Mutations in an antibody Fv designed against galactoside O-acetyltransferase

The target is galactoside O-acetyltransferase from Bacillota, possibly a single domain of it: MHKIQRLVGKLILTIQYKFEEMAGVYNSSIVNNLAGNAFISGKVKLQYPEHIMIGSNSYVNGGQLIASPNAYIKIGKNCLISYNVHLRTDMHFYKDRKVLIREQGNKEADIIIGDDVWIGYGAQILGGVTLGDGCVIGAGAVVTKDVMPYEVVVGGGQ

The starting Fv, with VH and VL each numbered sequentially, is: VH: EVQLVESGGGLVQPGGSLRLSCAASGFTFDYTFIHWVRQAPGKGLEWVASIYPDSGYTSYADSVKGRFTISADTSKNTAYLQMNSLRAEDTAVYYCARGPGESRRLNDYRRMDYWGQGTLVTVSS VL: DIQMTQSPSSLSASVGDRVTITCRASQSDFLVTDAWYQQKPGKAPKLLIYSDYKLQSGVPSRFSGSRSGTDFTLTISSLQPEDFATYYCQQHYLLQRFTFGQGTKVELK

Predicted structure:
Amino acid sequence: MHKIQRLVGKLILTIQYKFEEMAGVYNSSIVNNLAGNAFISGKVKLQYPEHIMIGSNSYVNGGQLIASPNAYIKIGKNCLISYNVHLRTDMHFYKDRKVLIREQGNKEADIIIGDDVWIGYGAQILGGVTLGDGCVIGAGAVVTKDVMPYEVVVGGGQ
Amino acid sequence: EVQLVESGGGLVQPGGSLRLSCAASGFTFDYTFIHWVRQAPGKGLEWVASIYPDSGYTSYADSVKGRFTISADTSKNTAYLQMNSLRAEDTAVYYCARGPGESRRLNDYRRMDYWGQGTLVTVSS
Amino acid sequence: DIQMTQSPSSLSASVGDRVTITCRASQSDFLVTDAWYQQKPGKAPKLLIYSDYKLQSGVPSRFSGSRSGTDFTLTISSLQPEDFATYYCQQHYLLQRFTFGQGTKVELK
Repeated sequence: MHKIQRLVGKLILTIQYKFEEMAGVYNSSIVNNLAGNAFISGKVKLQYPEHIMIGSNSYVNGGQLIASPNAYIKIGKNCLISYNVHLRTDMHFYKDRKVLIREQGNKEADIIIGDDVWIGYGAQILGGVTLGDGCVIGAGAVVTKDVMPYEVVVGGGQ
Repeated sequence: EVQLVESGGGLVQPGGSLRLSCAASGFTFDYTFIHWVRQAPGKGLEWVASIYPDSGYTSYADSVKGRFTISADTSKNTAYLQMNSLRAEDTAVYYCARGPGESRRLNDYRRMDYWGQGTLVTVSS
Repeated sequence: DIQMTQSPSSLSASVGDRVTITCRASQSDFLVTDAWYQQKPGKAPKLLIYSDYKLQSGVPSRFSGSRSGTDFTLTISSLQPEDFATYYCQQHYLLQRFTFGQGTKVELK
């Protein structure tokens, strides 16, 4: 009985993997996949995919790519973007203390990622950030400022 | 008010050295690119070098690599351009310019929105 | 470095004319961004347009920018007396490699 359950479990996982691959083909097709060979996993939530650009050989394993009507997510070539990564181009204005935050409107700013960038598991990239070529974003990092080429940003209590 | 004030220009012989200063005020110096842009008499603008003071990241035009060094002192809100092995073609007005200094993540700092008055460097025998 | 050709090198125009200045990059790259500057004699340059098409604060709406592939265009819809100046395009890749065009002098006809 346990032998049959393990075999059925293996089959289930194999089928789920195949469906995820097909969803990844879909996700990769609805963004601006400039060389046609970048891959965005089926685990990735996309918003405003017409404003998402991705260069040759880049891969996104999971998370959210949330573009907006007036801002783009641009990802260069040969990037390795891990699981549970969150890229979001919009945020509410909040500085006018006389107005409710939801009534101040939204700030939108591009996220621009150069070539050969490694973004670790669970990292968050805020709107308006530019990541220079070859930089490394450590797992769980919240990136609130630009990262220079080949700079390494660590996660946690910085 | 944003201000950029260049100083240190003057007359120097070929092969000589000169250091330019750019004193900045009215913005967050650490999180803004500072650029040097030069203009030879009667000619167009030429980018020379840039620095991001927070990280110390620098970049240079090919025409000055190995001869010029850009640096910043964040305690004084001042950028410097050390110019060595000067040549006659380095004769120009040298401007200091910045990107926006109000946000650590504003893509638009790639623009040069404030410029100093310029300082003249003349390289002549 | 980005190689750029700005044209024309000079033009003559009358007040009220539509003026178009073009900057062509040697290679297309979606990570390259254009800006436009105005310079009057004896003055530092002044930013007009950034991020290909965005108008800098305090710049009149008669100025506009556009992009098509490797061609970047500054348009002045109706030339005013204060617009006689030299105009420069400037492009950069990400946080680095800044290049100016050769300039376009706009003169009164």

All structures and binding effects described here are predicted by computation and have not been measured in the laboratory.

1. VL Y93R, in CDR-L3, is predicted to be beneficial. The tyrosine rests against the target's D133 and hydrogen bonds to it, whereas the arginine forms salt bridges with both D133 and D115. A long, positively charged side chain probably suits these acidic loop residues better than a neutral ring does. This design becomes the baseline.

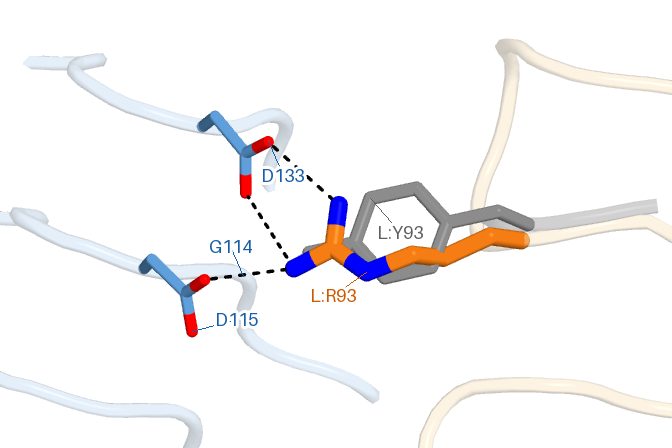
VL Y93R beside the target's G114, D115 and D133, with the old side chain in gray, the new one in orange and target residues in blue. Here and below, any dashes link polar atoms that lie close in one sampled model; the text follows the consensus of the predictions, so the two can differ.

2. Together, VH Y57K in CDR-H2 and VL L95K in CDR-L3 are predicted to be strongly deleterious. In the baseline, VH Y57 lies against the target's M148 and P149, and VL L95 against its T130 and M148. The mutant cannot be placed on the target with confidence, so its contacts are unknown. Bringing charges to this largely nonpolar patch is a plausible cause, but neither lysine can be singled out. Both are discarded.

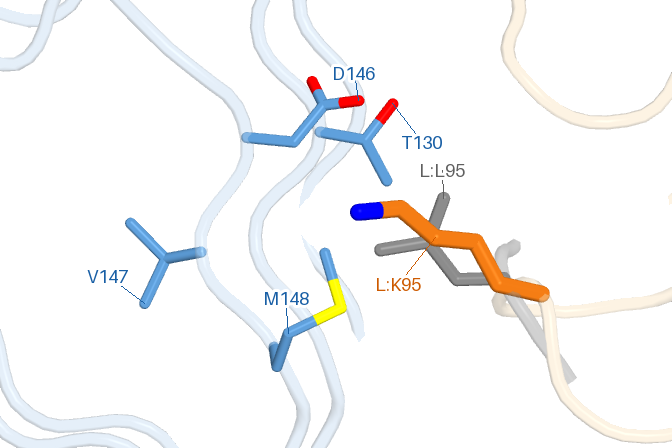
VL L95K, with the variant overlaid on the earlier pose, near the target's T130, D146, V147 and M148.

3. Predicted affinity is essentially unchanged by VH L106I, in CDR-H3. The leucine makes a main-chain hydrogen bond with the target's G128, which the isoleucine only grazes, and VL L94 loses its packing against the target's T130. Neither contact seems critical, and the baseline keeps its leucine.

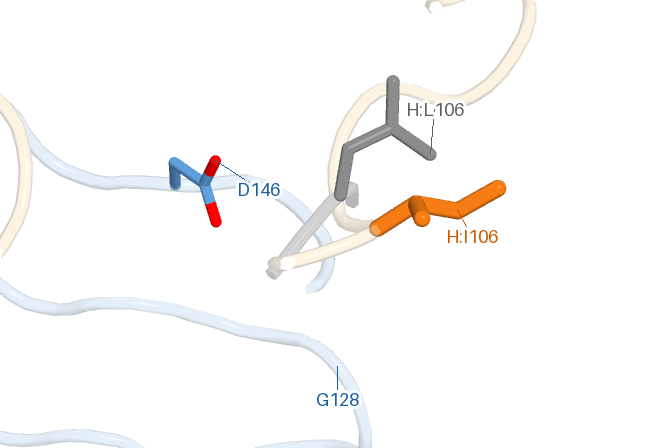
VH L106I near the target's G128 and D146.

4. VH L106E is predicted to be neutral. The main-chain bond to the target's G128 disappears, and the glutamate finds no lasting partner. VH R104 also stops packing against the target's K145, and VH R105 against its L126 and T144. That these losses cost so little suggests some freedom in this stretch of CDR-H3. The mutation is not retained.

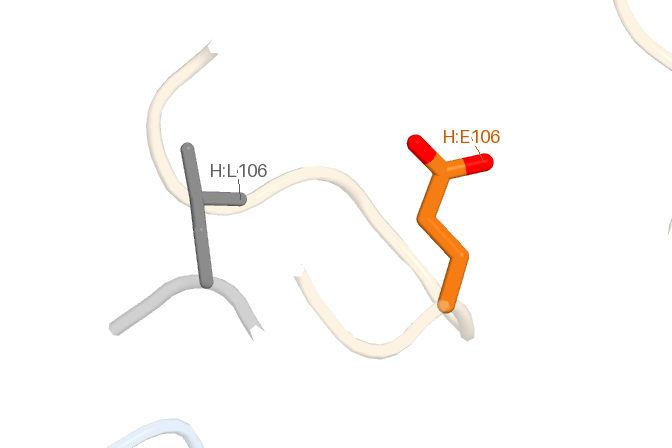
VH L106E, with the old binder overlaid on the new pose and no target residue near enough to draw.

5. With VL L31Q, in CDR-L1, the modelled interaction gets weaker. The leucine lightly brushes the target's K74, G76 and I112 to D115, while the glutamine hydrogen bonds to D115 and the backbone of I113. However, neighbouring VL F30 loses its packing against the target's G55 and its backbone bond to K74, and VH R105 loses contact with the target's T144. The new bonds apparently fail to repay these losses and the cost of removing water from an amide. Leucine stays.

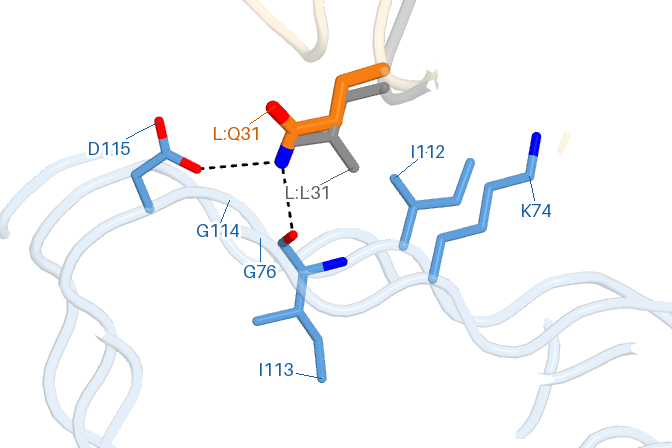
VL L31Q among the target's K74, G76, I112, I113, G114 and D115.

6. VH R105K, in CDR-H3, is predicted to be harmless. The arginine lies along the target's M91, L126, G128, V129 and T144 and hydrogen bonds to the backbone of G127, though it also sits near the positive K107. The lysine merely skims the target's K107 and A109. VH R104 no longer packs against the target's K145, and VH N107 loses its main-chain bond with the target's G128. The contacts do not explain why so much change has so little effect. The baseline is unchanged.

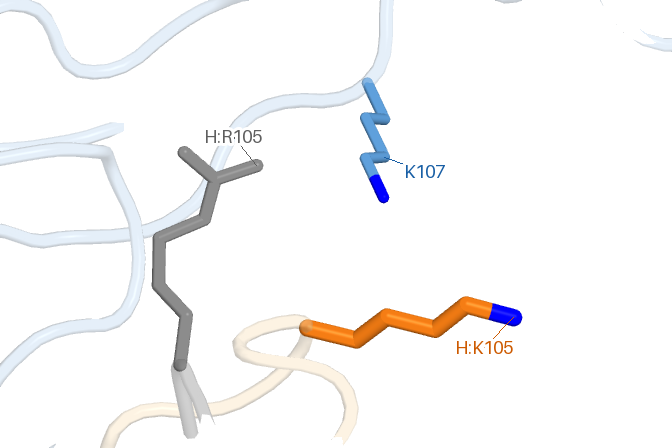
VH R105K near the target's K107, with the old binder overlaid on the new pose.

7. Predicted affinity increases with VL L95F. The phenylalanine preserves the leucine's contacts with the target's T130 and M148 and extends to G132, D146 and P149. Its broad ring probably covers this loop surface more completely, enough to outweigh the loss of VL L94's packing against the target's G114 and T130 and of VH N107's main-chain bond with the target's G128. The mutation joins VL R93 in the baseline.

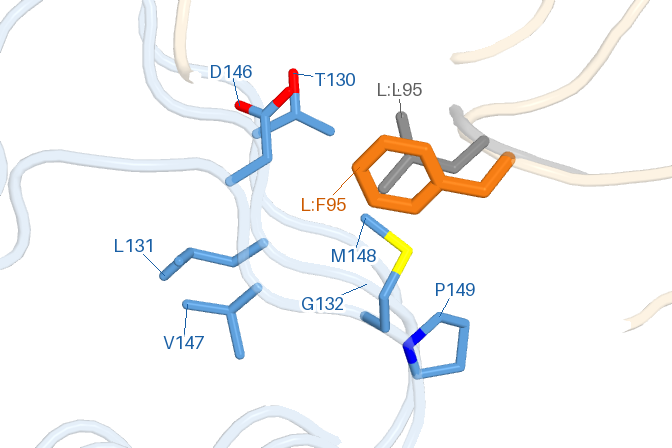
VL L95F against the target's T130, G132, D146, M148 and P149.

8. VH R105T leaves the modelled interaction about as strong as before. The arginine's packing against the target's L126, V129 and T144 is lost, and the short threonine makes no persistent contact. VH R104 also ceases to sit close to the target's similarly charged K145, which may offer some compensation. As with lysine, the result suggests that VH R105 contributes less than its reach implies. The threonine is not adopted.

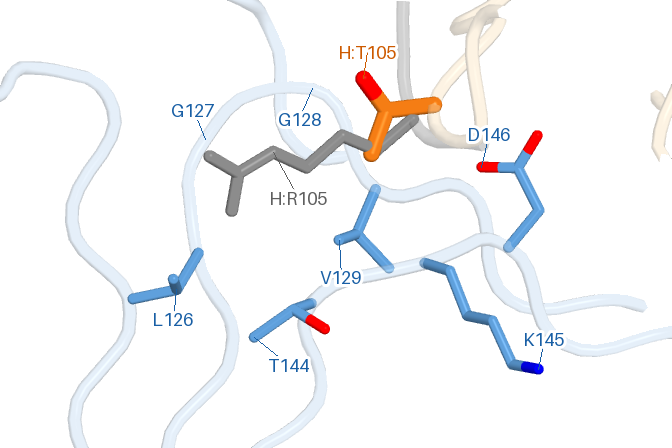
VH R105T near the target's L126, G128, V129 and T144.

9. VL F95I is predicted to destabilize the complex. Isoleucine still reaches the target's M148 and P149 but gives up T130, G132 and D146, while VL L94 regains its contact with the target's G114. Since phenylalanine outperforms both leucine and isoleucine, the site appears to reward a wide, flat side chain beyond hydrophobicity alone. The baseline retains VL F95.

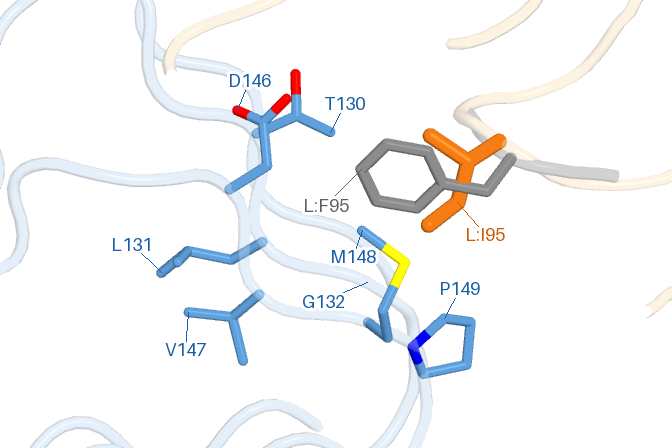
VL F95I beside the target's T130, G132, D146, M148 and P149.

10. The combination of VH L106S and VL L94V, in CDR-H3 and CDR-L3, is predicted to be helpful. VH position 106 exchanges faint contacts with the target's K107 and G128 for equally faint ones with G128 and D146. VL position 94 stays loosely against the target's G114, T130 and L131, leaving I112 and D133 and approaching G132. Smaller side chains may let the loops settle more easily, but these contacts neither explain the gain nor show which mutation supplies it. Both enter the baseline.

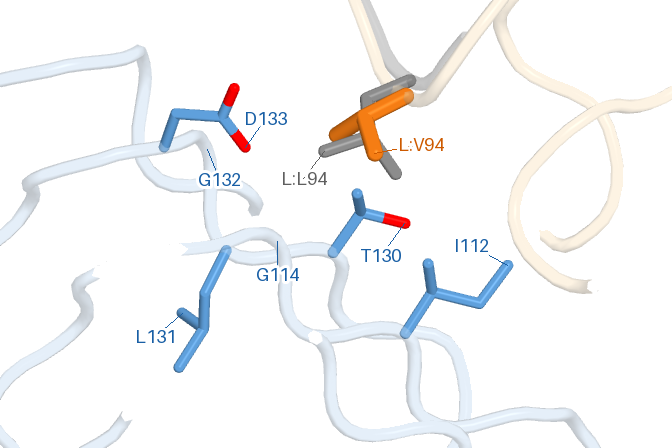
VL L94V near the target's I112, G114, T130, L131, G132 and D133.

11. VH R110G, in CDR-H3, is predicted to stabilize the complex. The arginine only grazes the target's I112, and the glycine makes no sustained contact, so the gain seems indirect. The backbone of VH S106 now hydrogen bonds to the target's T130, VH Y109 bonds to its D146, and VL L31 packs against its G114. In exchange, VH R105 and Y109 lose packing against the target's L126 and T130, respectively. Removing a bulky side chain and freeing the backbone may let CDR-H3 seat itself better. The glycine is carried forward.

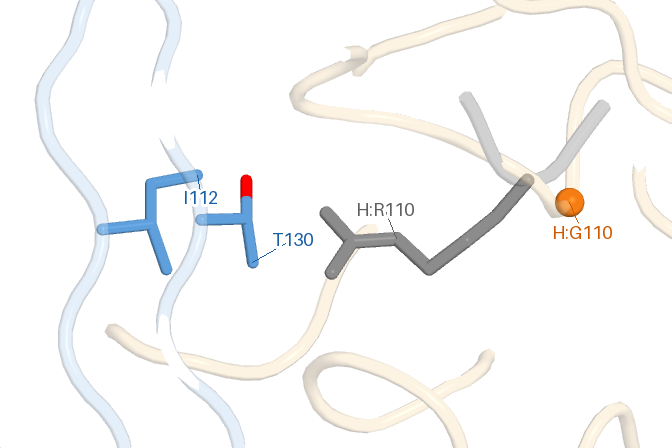
VH R110G near the target's I112 and T130.

12. Predicted affinity decreases sharply when VL F30V in CDR-L1 is paired with VL V94P in CDR-L3. The phenylalanine spans the target's M53, I54, G55, K74 and I75, mostly strand residues, whereas valine reaches only L34 and M53. The proline rests on the target's T130, replacing a looser spread of contacts, and adjacent VL F95 loses the target's D146. New contacts from VL L31 to the target's K74 and from VL Q96 to its D133 do not compensate. Loss of the ring and stiffening of CDR-L3 could each contribute, and neither mutation is kept.

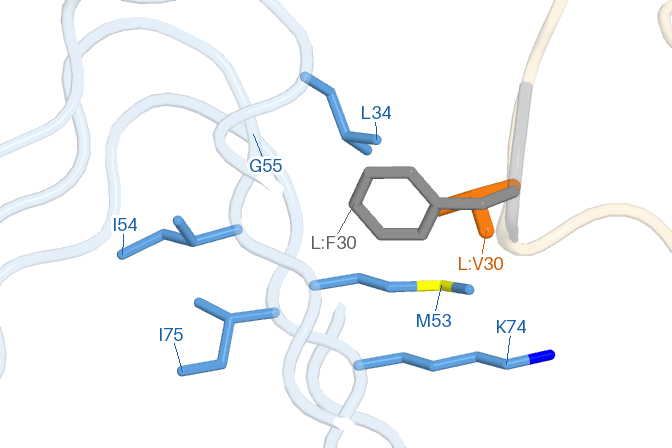
VL F30V beside the target's L34, M53, I54, G55, K74 and I75.

13. VL L31W is predicted to be very harmful. The tryptophan trades the leucine's contact with the target's G114 for packing against L34, K74 and I112, while VL F30 loses the target's I54, G55 and I75. The large indole probably pushes its neighbour out of place. Glutamine also disturbs VL F30, which suggests that position 31 matters partly through how it accommodates that ring. The baseline stands.

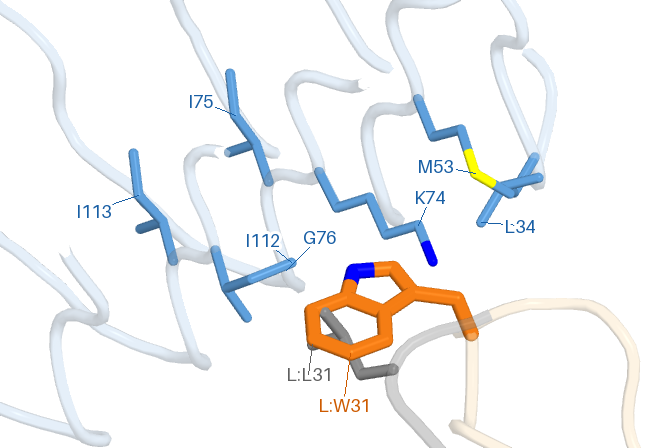
VL L31W among the target's L34, M53, K74, I75 and I112.

14. The modelled interaction gets weaker with VH R104L and VH S106R, both in CDR-H3. VH R104 packs against the target's K145, despite their shared charge, and makes a main-chain bond with D146; the leucine only brushes K107. The new arginine lies against the target's D110 and I112 but lacks the serine's backbone bonds to T130 and D146. VH R105 also loses the target's V129 and T144, and VL L31 its G114. The loop appears to shift away from its backbone pairing, although the responsible mutation cannot be identified. Both are dropped.

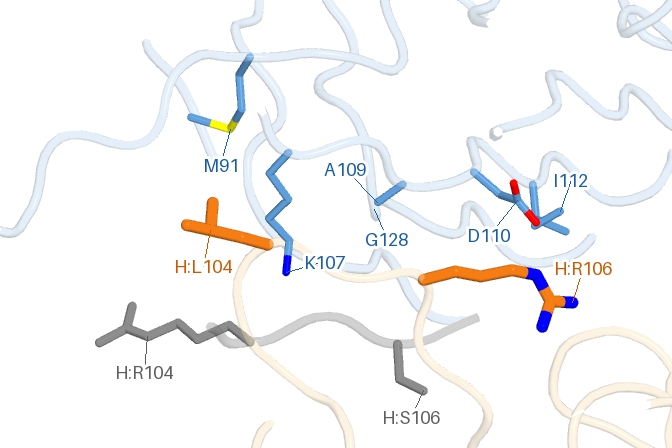
VH R104L and S106R near the target's K107, D110, I112 and G128, with the old binder overlaid on the new pose.

15. VL R93D is predicted to be deleterious. The salt bridges with the target's D115 and D133 give way to an aspartate close to D133, and VL D29 now also lies near the target's D115. Lost attraction and added repulsion probably outweigh the packing that VH R105 gains against the target's T144 and K145. The arginine remains in the baseline.

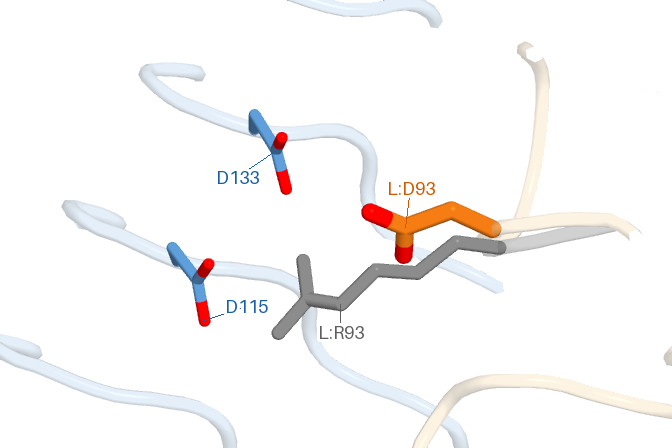
VL R93D facing the target's D115 and D133.

16. VL F30I and VL L31M together decrease predicted affinity. Isoleucine contacts the target's L34, M53 and K74 but misses I54, G55 and I75, while methionine moves from the leucine's place at G114 to K74, I75 and I112. CDR-H3 rearranges too: VH R104 exchanges the target's K145 and D146 for K107 and L126, VH S106 bonds to the target's D110 backbone, and VH R105 loses its bond to the target's G127. Poorer coverage at VL position 30 may contribute, but the two effects cannot be separated. Neither mutation is adopted.

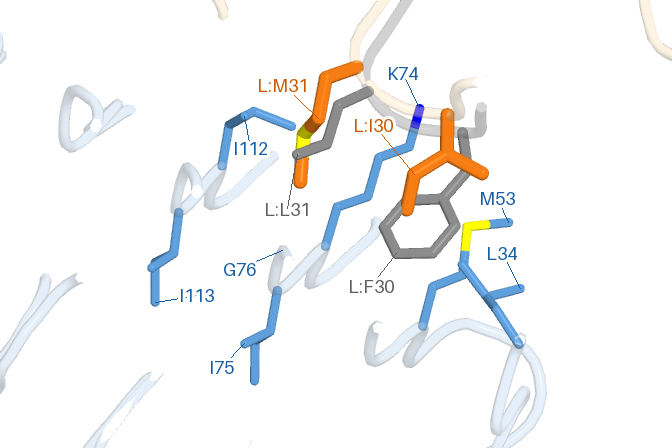
VL F30I and L31M among the target's L34, M53, K74, I75 and I112.

17. VL R93T is predicted to destabilize the complex. Threonine holds no consistent contact with the target, and a new hydrogen bond from VL Q96 to the target's D133 does not make up for the salt bridges to D115 and D133. Because threonine is uncharged, losing the arginine's attraction seems costly even without added repulsion. The baseline is kept.

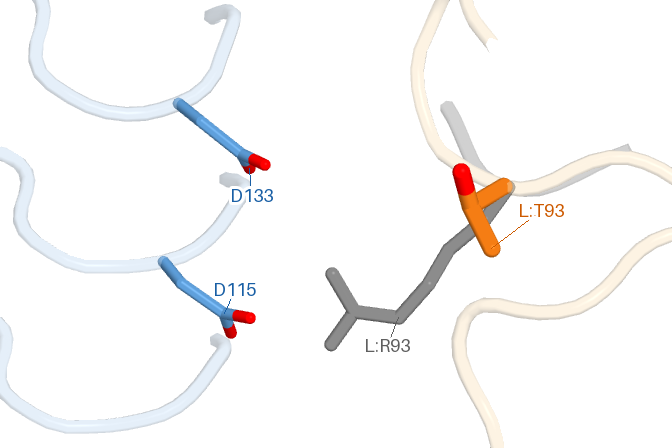
VL R93T facing the target's D115 and D133.

The best design overall is design 11, which carries VH L106S and R110G with VL Y93R, L94V and L95F. Its interface is modelled with confidence, and its predicted affinity is far higher than that of the starting Fv. Its sequences are: VH: EVQLVESGGGLVQPGGSLRLSCAASGFTFDYTFIHWVRQAPGKGLEWVASIYPDSGYTSYADSVKGRFTISADTSKNTAYLQMNSLRAEDTAVYYCARGPGESRRSNDYGRMDYWGQGTLVTVSS VL: DIQMTQSPSSLSASVGDRVTITCRASQSDFLVTDAWYQQKPGKAPKLLIYSDYKLQSGVPSRFSGSRSGTDFTLTISSLQPEDFATYYCQQHRVFQRFTFGQGTKVELK

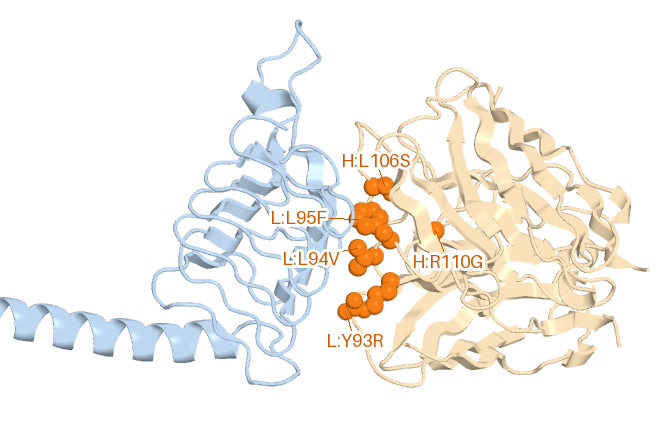
The whole final complex, with the target in pale blue, the binder in pale orange and side chains that differ from the start as orange spheres.

Against this target, the predictions favor a long, positive side chain at VL 93, facing the target's D115 and D133, and an aromatic ring at VL 95, covering its surface from T130 to P149. VH F33, Y52 and Y57 add further aromatic contacts around the target's M148, though none is tested alone. In CDR-L1, the preferred pair is VL L31 beside VL F30, whose ring spans the target's M53 to G55, K74 and I75. The evidence for that ring is indirect, since it is replaced only in double mutants.

CDR-H3 appears to work largely through hydrogen bonds, from VH R104, S106, N107 and Y109 to the target's D110, G128, T130 and D146. Glycine is favored at VH 110, as is the joint reduction in size at VH 106 and VL 94, while VH 105 tolerates lysine or threonine. The predictions argue against acidic or short neutral residues at VL 93, aliphatic residues in place of the VL 95 ring, paired lysines near the target's M148, and bulky or polar residues at VL 31 that unsettle VL F30.